Substitutions in an antibody Fv directed at a HEAT repeat domain-containing protein

A largely helical surface that mixes nonpolar side chains with acidic and basic ones poses a chemical problem: a binder must cover the nonpolar parts without burying charges or backbone groups unpaired. The target here is such a surface on a HEAT repeat domain-containing protein from a Gammaproteobacteria bacterium, and the binder is an antibody Fv. All structures and changes in binding are computed, not measured.

Target sequence: MNREEMFMQLMAVARETPETRRQLVTILSQEAFHRQSLLGTLLEDLRMRGAPVEFIECIGFLRDDDTAARALELLRG

Starting design: VH: EVQLQQSGPELVKPGASVKISCKASGYTFTKHAMNWVKQSPEKSLEWIGEMYIGLDEATYNQNFKAKATLTVDQSSSTAYMQLKSLTSEDSAVYYCARGRQSKTPSGHRGMDVWGTGTTVTVSS VL: DIQMTQSPASLSASVGATVTITCRTSENINNRLAWYQQRQGKSPQLLVYAASTLADGVPSRFSGSGSGTQYSLKINSLQSEDVARYYCQHFFGLPWTFGGGTQLEIK

In silico complex, binder last:
């Protein structure tokens, strides 16, 4: 599965999971510095809890500004 | 068939470095995290760290952060571990081990496929 | 670090016997525990994950159980090929630590 496919799967899962959608919108709505800090904290927590590899990687991709902007648009629309 | 083929044994002098390879086959390399484990007579099994291949990022056991560096080459489906500043305490068998792919949010882990092992012997 | 205490350190039993190996943890690990088998001169193999789920291809005579801070691996109808060293490992918080191992022999 390539990066684009993983991104779209994350978006689909998030749209159908109200708590996840809400959490991501909150994080992605922050300024870049705060967003990247919050995502770093989330990644540390997910790594410690042993979350699915694909989920961890997709959350990691959201640290990229263009990817984050695209995700916020998809989750709000 | 899923296989993790590791590089051959290493006999090295104190203070040197060694780079161990782990070539994966039979599965999609990026779908599983790659772990590294040390097996020594004194301490049994110790987890060194885990590489998230699609991110090219690793999480380390803090006791190994100064000793080990994990890298990957996705084009060749090969994971690497470099050990530096070797001492006799680093003499051990080192394994790469594939993490289970979990489809659930709970993330039930395990190392489901282990490499062939690489013996590192640090001479006095 | 979460401490993993396996007992016994070694045991010997006859073919056909039932044996139990225990793994005690220094804190609740919420069933995030795996069991491995390592035969002499071989790489470890996953037997059980999530405390009680049998890995693919593992004979049904193996079973895992427990919760909280106490976990067990049970081997029914012990066979000669079960001679190995057995390890528990947790995945609750970093670092992920292993038990010290249990050596099983056939007498």
């Amino acid at each position: 599965m390539n990066r684009e496919e993983m991104f779209m799967q994350l978006m689909a899962v998030a749209r159908e999971t109200p708590e996840t959608r809400r959490q991501l919108v909150t994080i992605l709505s922050q300024e870049a510095f705060h967003r990247q800090s919050l995502l770093g904290t989330l990644l540390e927590d997910l790594r410690m809890r042993g979350a699915p590899v694909e989920f961890i990687e997709c959350i990691g991709f959201l640290r990229d500004d263009d990817t984050a902007a695209r995700a916020l648009e998809l989750l709000r629309g | 068939e899923v296989q993790l083929q590791q590089s051959g044994p290493e006999l090295v002098k104190p203070g040197a470095s060694v780079k161990i390879s782990c070539k994966a086959s039979g599965y999609t390399f990026t779908k599983h995290a790659m772990n590294w484990v040390k097996q020594s007579p004194e301490k049994s099994l110790e987890w060194i760290g885990e590489m998230y291949i699609g991110l090219d990022e690793a999480t380390y056991n803090q006791n190994f952060k100064a000793k080990a560096t994990l890298t990957v080459d996705q084009s060749s489906s090969t994971a690497y571990m470099q050990l530096k500043s070797l001492t006799s305490e680093d003499s051990a068998v080192y394994y790469c081990a594939r993490g289970r792919q979990s489809k659930t949010p709970s993330g039930h882990r395990g190392m489901d496929v282990w490499g062939t092992g690489t013996t590192v012997t640090v001479s006095s | 670090d979460i401490q993993m205490t396996q007992s016994p350190a070694s045991l010997s039993a006859s073919v056909g016997a039932t044996v139990t190996i225990t793994c005690r943890t220094s804190e609740n690990i919420n069933n995030r525990l795996a069991w491995y088998q390592q035969r002499q001169g071989k790489s470890p193999q996953l037997l059980v994950y999530a405390a009680s789920t049998l890995a693919d291809g593992v004979p049904s005579r193996f079973s895992g159980s427990g919760s909280g801070t106490q976990y067990s691996l049970k081997i029914n109808s012990l066979q000669s090929e079960d001679v190995a060293r057995y390890y528990c490992q947790h995945f609750f918080g970093l670092p992920w630590t292993f038990g010290g191992g249990t050596q099983l022999e056939i007498k």

Numbering runs sequentially along each chain, and binder residues are marked VH or VL. Each trial modifies the best design so far, called the parent sequence. The starting design has no reliably modelled binding position.

Trial 1 changes VH Gly54 to Arg in CDR-H2 and VH Pro105 to Phe in CDR-H3, which together strengthen predicted binding. The Fv now takes up a defined position. VH Arg54 forms a salt bridge with target Glu57, hydrogen-bonds to the backbone of target Met1 and rests against target Met6 and Phe61. VH Phe105 lies among target Met1, Met6, Gln9, Leu10, Glu54, Phe55 and Cys58, a mostly nonpolar patch that should suit an aromatic ring. The individual contributions cannot be separated, and both substitutions are carried forward.

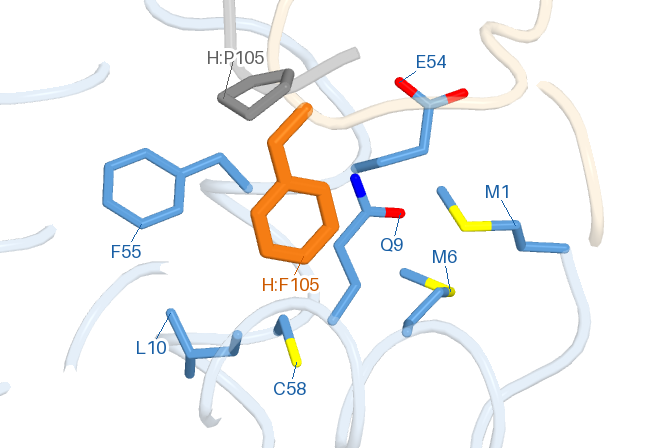
VH Pro105 to Phe near target Met6, Leu10 and Phe55, with the old binder laid onto the new pose, the old side chain gray, the new one orange and target residues blue. Here and below, any dashes link polar atoms that lie close in one sampled model; only those that persist from model to model count as bonds in the text.

In trial 2, the binder bearing VL Leu94 to Ile in CDR-L3 is predicted to outperform the parent sequence. Leucine touches target Arg47 and Met48, whereas isoleucine touches only Met48, and both make a backbone-to-backbone hydrogen bond with that methionine. The contacts do not explain the gain, although branching nearer the backbone may steady the loop. The substitution is retained.

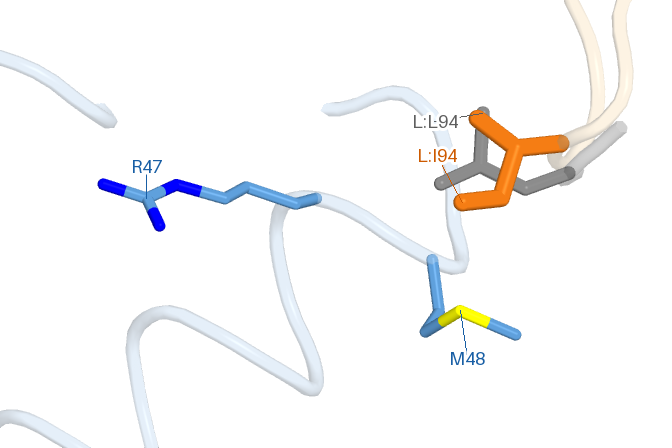
VL Leu94 to Ile beside target Arg47 and Met48.

For trial 3, VH Arg54 to Val, the model indicates essentially unaltered binding. Valine stays against target Glu57 and Phe61 but loses the salt bridge and the hydrogen bond to target Met1, while VH Ala33 loses contact with target Val53. The polar bonds of arginine therefore appear dispensable in this parent sequence, perhaps because exposed ion pairs gain little over solvation by water. Arginine stays.

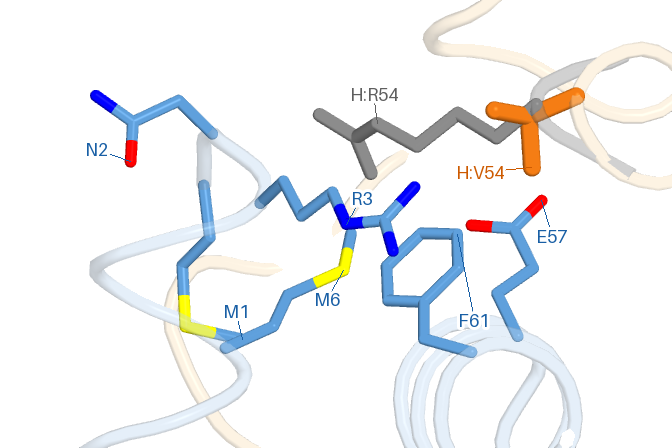
VH Arg54 to Val with target Met1, Met6, Glu57 and Phe61.

Trial 4, VH Ile53 to Leu in CDR-H2, is expected to leave the binder on par with the parent sequence. Either isomer only grazes target Glu57. The backbone of neighbouring VH Arg54 gains a hydrogen bond to that glutamate, with no evident benefit, and isoleucine is kept.

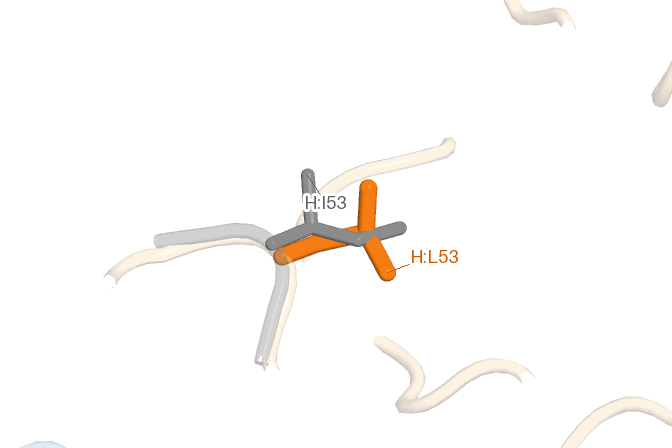
VH Ile53 to Leu, with no target residue close enough to be drawn.

Trial 5 changes VH Ile53 to Phe, which weakens predicted binding. Contact with target Glu57 remains marginal, so the interface offers no direct explanation. Since leucine is tolerated, the larger, rigid ring may fit poorly within the binder itself. The parent sequence is unchanged.

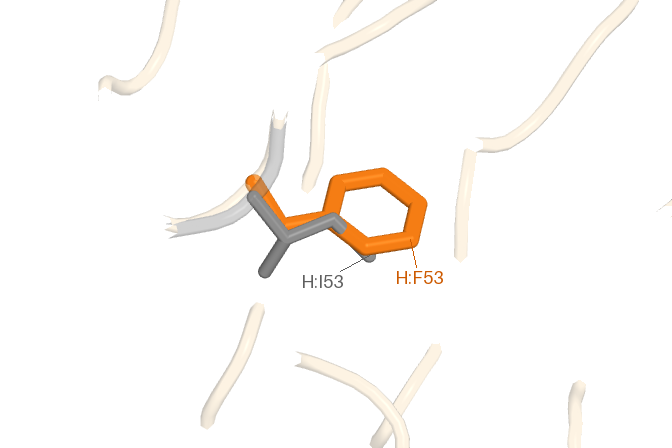
VH Ile53 to Phe, with no target residue within drawing range.

In trial 6, the binder bearing VH Glu57 to Tyr in CDR-H2 and VH Ser102 to Gln in CDR-H3 is predicted to fall far below the parent sequence. It can no longer be placed reliably on the target. In the parent sequence, VH Glu57 forms salt bridges with target Arg47 and Arg63, and the backbone of VH Ser102 hydrogen-bonds to target Glu54. Removing a carboxylate from these arginines is plausibly costly, but glutamine may also contribute. Neither substitution is kept.

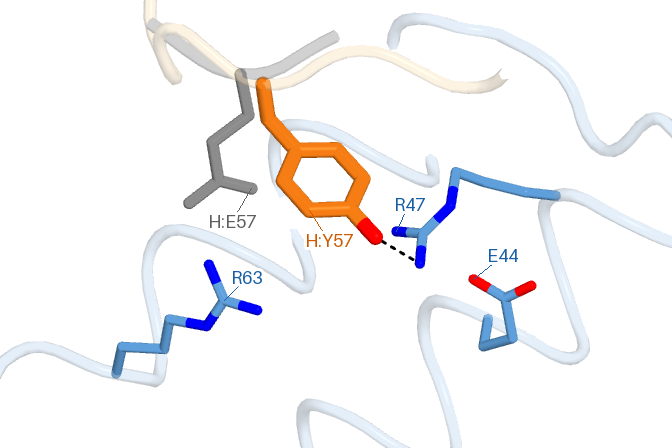
VH Glu57 to Tyr with target Glu44, Arg47 and Arg63.

For trial 7, VH Arg100 to Leu in CDR-H3, the model indicates improved binding. Arginine only brushes target Glu54, and leucine has no persistent contact with the target. Elsewhere, VL Arg32 in CDR-L1 gains a hydrogen bond to the backbone of target Gly50. The benefit is thus probably indirect, perhaps arising from a small adjustment of the binder loops. This variant becomes the parent sequence.

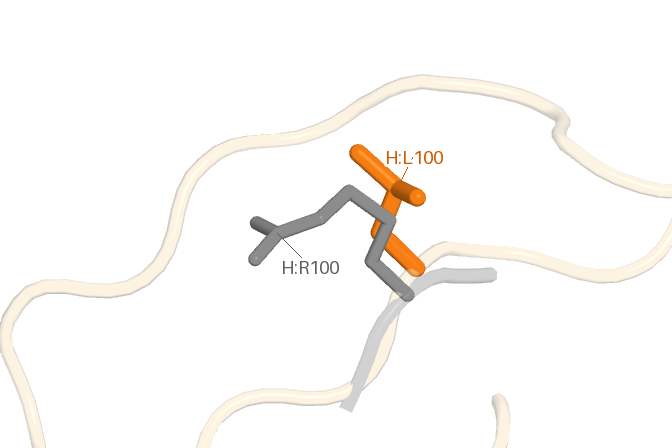
VH Arg100 to Leu, with no target residue near enough to appear.

Trial 8, VH Arg54 to His, is expected to make the binder inferior to the parent sequence. Histidine still touches target Glu57 and Phe61, but the salt bridge and the contacts with target Met1 and Met6 disappear. Although VH Tyr52 gains contact with target Glu57, VH Phe105 loses target Met6 and a backbone hydrogen bond to target Gln9, and VL Arg32 loses its bond to target Gly50. Valine was tolerated in an earlier parent sequence, so this wider loosening may matter more than the missing charge. Arginine remains.

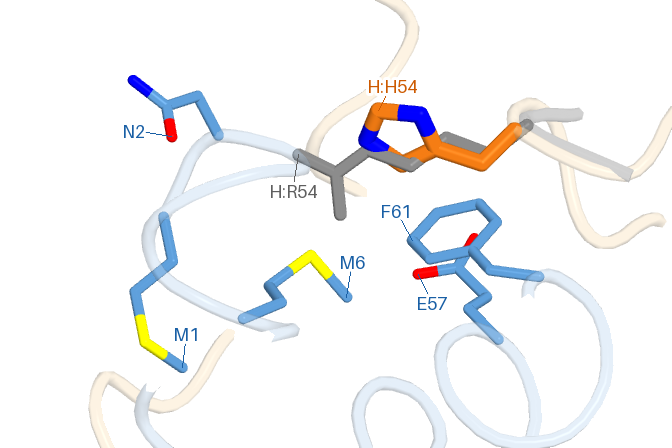
VH Arg54 to His with target Met1, Met6, Glu57 and Phe61.

Trial 9 changes VL Gly93 to Asn in CDR-L3, which strengthens predicted binding. Both residues sit just at the edge of contact with target Met48 and Arg49, so no new interaction accounts for the result. Asparagine is less flexible than glycine and may help position the adjacent VL Ile94 backbone. It is carried forward.

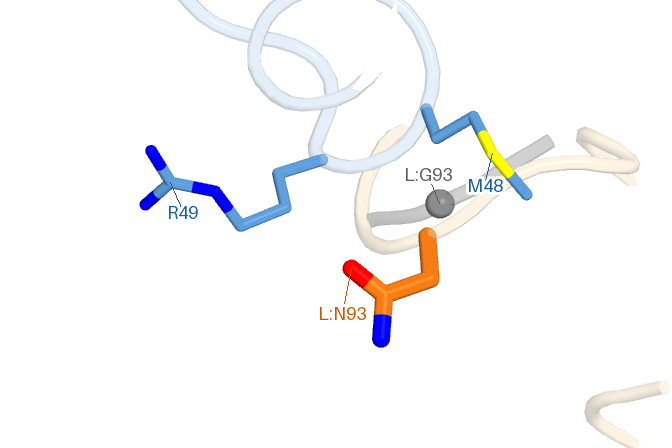
VL Gly93 to Asn near target Met48 and Arg49.

In trial 10, the binder bearing VH Ala33 to Val in CDR-H1 and VH Tyr52 to Lys in CDR-H2 is predicted to underperform the parent sequence by a wide margin. No dependable binding position remains. In the parent sequence, both residues meet target Val53, and the tyrosine also covers target Arg47 and Ile56. Valine could crowd this spot, and lysine would replace a ring with a positive charge beside an arginine. Either could be responsible, and both are discarded.

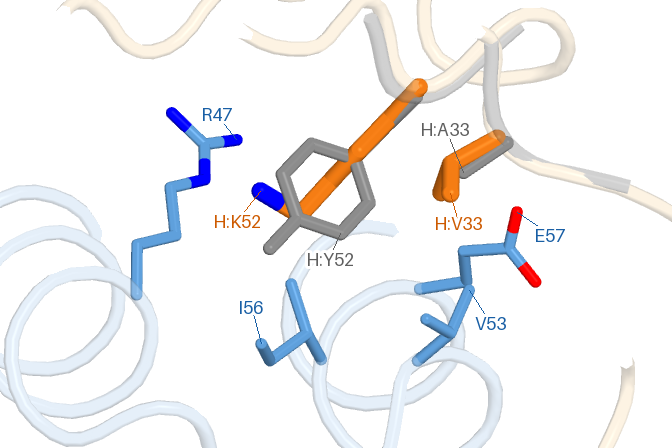
VH Tyr52 to Lys and VH Ala33 to Val, laid onto the earlier pose, with target Arg47, Val53, Ile56 and Glu57.

For trial 11, VH Ser102 to Leu, the model indicates impaired binding. The backbone hydrogen bond to target Glu54 gives way to a glancing contact, and the bonds from VH Phe105 to target Gln9 and from VL Arg32 to target Gly50 also vanish. A larger side chain presumably shifts the loop, which could also apply to the earlier glutamine. Serine is retained.

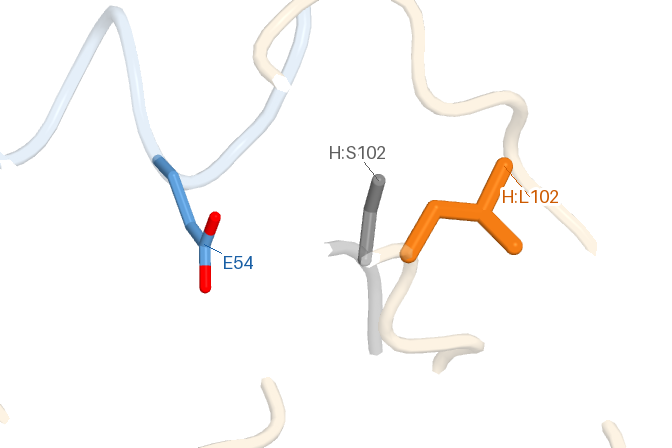
VH Ser102 to Leu beside target Glu54.

Trial 12, VL Ile94 to Val, is expected to leave the binder comparable to the parent sequence. Valine preserves both the packing and the backbone hydrogen bond with target Met48. The extra carbon of isoleucine seems to add little, consistent with a preference for the beta-branching that both residues share and leucine lacks. Isoleucine stays.

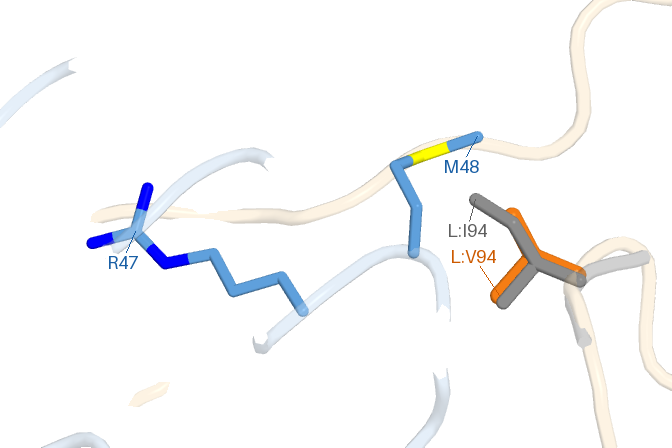
VL Ile94 to Val beside target Arg47 and Met48.

Trial 13 changes VH Glu57 to Tyr and VH Phe105 to Pro, which together greatly weaken predicted binding. The Fv moves to a different position. Tyrosine meets target Val13, Pro52 and Phe55 in place of the salt bridges to target Arg47 and Arg63, and proline meets target Met8 and Leu74 instead of the patch that held the ring. Two likely anchors are removed at once, so neither alone can be assigned the loss. The variant is dropped.

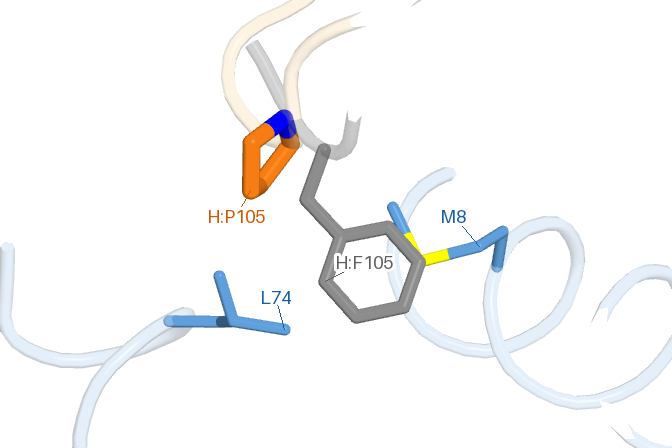
VH Phe105 to Pro with target Met8 and Leu74, the old binder laid onto the new pose.

In trial 14, the binder bearing VH Leu55 to Ala in CDR-H2 is predicted to perform far worse than the parent sequence. Leucine lies across target Glu57, Gly60 and Phe61, whereas the alanine variant has no well-defined placement. A glycine leaves a shallow opening on a helix, which leucine can probably fill and a methyl group cannot. Leucine is kept.

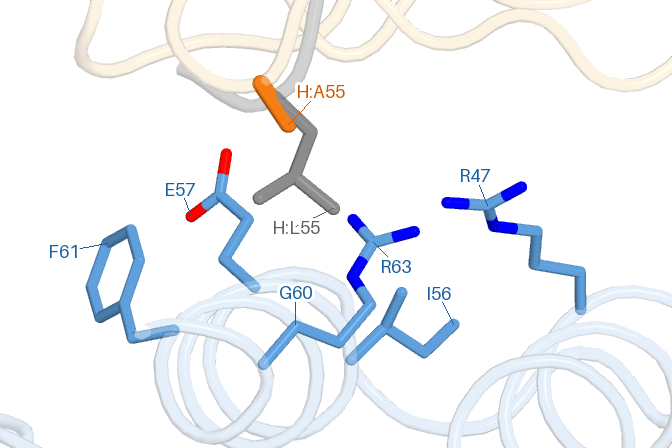
VH Leu55 to Ala, laid onto the earlier pose, with target Glu57, Gly60 and Phe61.

For trial 15, VH Gly107 to Leu in CDR-H3, the model indicates severely impaired binding. Glycine scarcely reaches target Pro52, while leucine presses against target Ala51 and Pro52. At the same time, VH Phe105 loses target Met6 and Cys58 and its backbone hydrogen bond to target Gln9. The added bulk, or the loss of a backbone shape that glycine allows, apparently unseats the ring. Glycine remains.

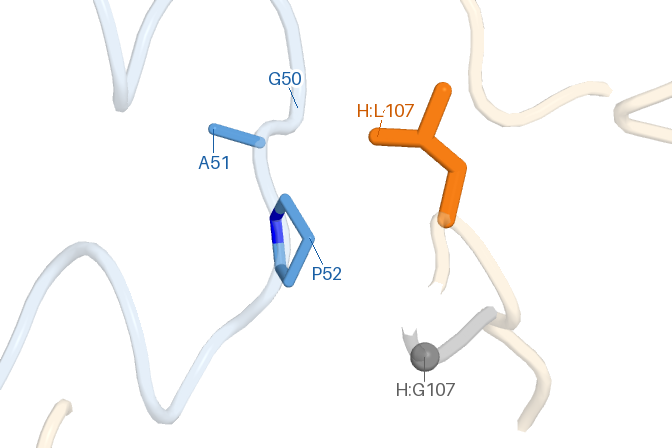
VH Gly107 to Leu with target Gly50, Ala51 and Pro52, the old binder laid onto the new pose.

Trial 16, VH Tyr52 to Asp, is expected to make the binder far inferior to the parent sequence. The contacts with target Arg47, Val53 and Ile56 give way to an uncertain placement. Aspartate might have paired with the arginine, but it is short and poorly suited to the nonpolar neighbours. Together with the lysine-containing variant, this suggests a need for a broad, uncharged side chain. Tyrosine is retained.

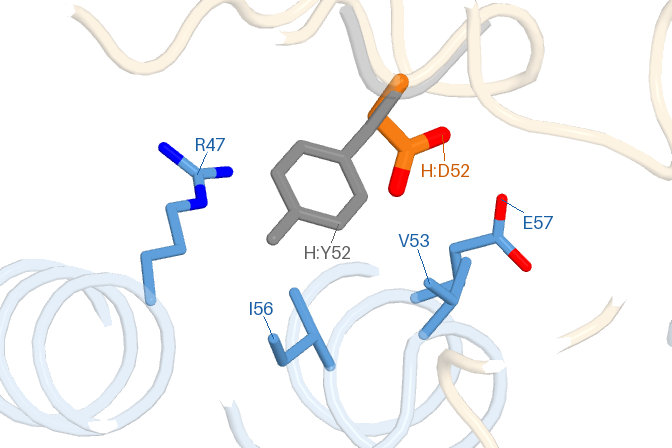
VH Tyr52 to Asp, laid onto the earlier pose, with target Arg47, Val53, Ile56 and Glu57.

Trial 17 changes VH Arg109 to Gly in CDR-H3, which sharply weakens predicted binding. Arginine rests on target Gly50 and hydrogen-bonds to the backbone of target Gly50 and Ala51, and without it the Fv has no trustworthy position. Its guanidinium group probably satisfies exposed carbonyls in this target loop, and glycine may also make CDR-H3 too mobile. The substitution is rejected.

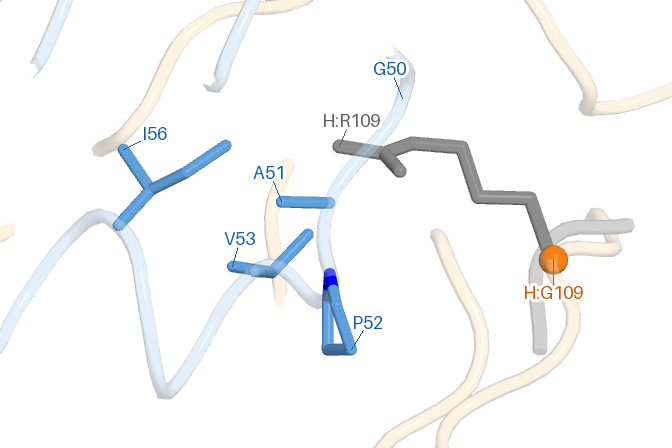
VH Arg109 to Gly with target Gly50, Ala51, Pro52, Val53 and Ile56.

The best design overall comes from trial 9 and carries VH Gly54 to Arg, VH Arg100 to Leu, VH Pro105 to Phe, VL Gly93 to Asn and VL Leu94 to Ile. Its predicted binding is far better than that of the starting design, and its interface is modelled with confidence.

Final design: VH: EVQLQQSGPELVKPGASVKISCKASGYTFTKHAMNWVKQSPEKSLEWIGEMYIRLDEATYNQNFKAKATLTVDQSSSTAYMQLKSLTSEDSAVYYCARGLQSKTFSGHRGMDVWGTGTTVTVSS VL: DIQMTQSPASLSASVGATVTITCRTSENINNRLAWYQQRQGKSPQLLVYAASTLADGVPSRFSGSGSGTQYSLKINSLQSEDVARYYCQHFFNIPWTFGGGTQLEIK

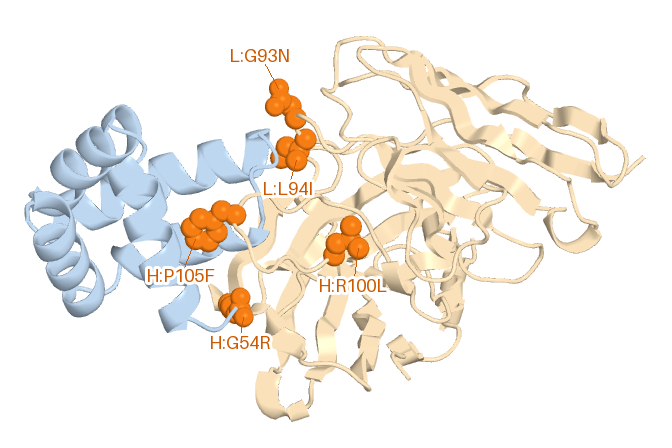
The final complex, with the target pale blue, the binder pale orange and side chains that differ from the start as orange spheres.

For this target, the predictions favor substantial nonpolar or aromatic side chains at three places: VH Phe105 among target Met6, Leu10, Phe55 and Cys58, VH Tyr52 over target Val53 and Ile56, and VH Leu55 at target Gly60 and Phe61. They favor hydrogen bonds to the target backbone from VH Arg109, VL Arg32 and the main chain of a beta-branched VL residue 94. An acid at VH 57 facing target Arg47 and Arg63 also appears useful, although neither it nor VH Phe105 is tested alone. VH 54 accepts arginine or valine, while VH Leu100 and VL Asn93 seem to help indirectly.

The predictions disfavor added bulk at VH Ser102 and Gly107, phenylalanine at VH 53, histidine at VH 54, a charge at VH 52, and shortening of VH Leu55 or Arg109. A new contact appears to be worth little if it displaces those that already hold the loops on the target.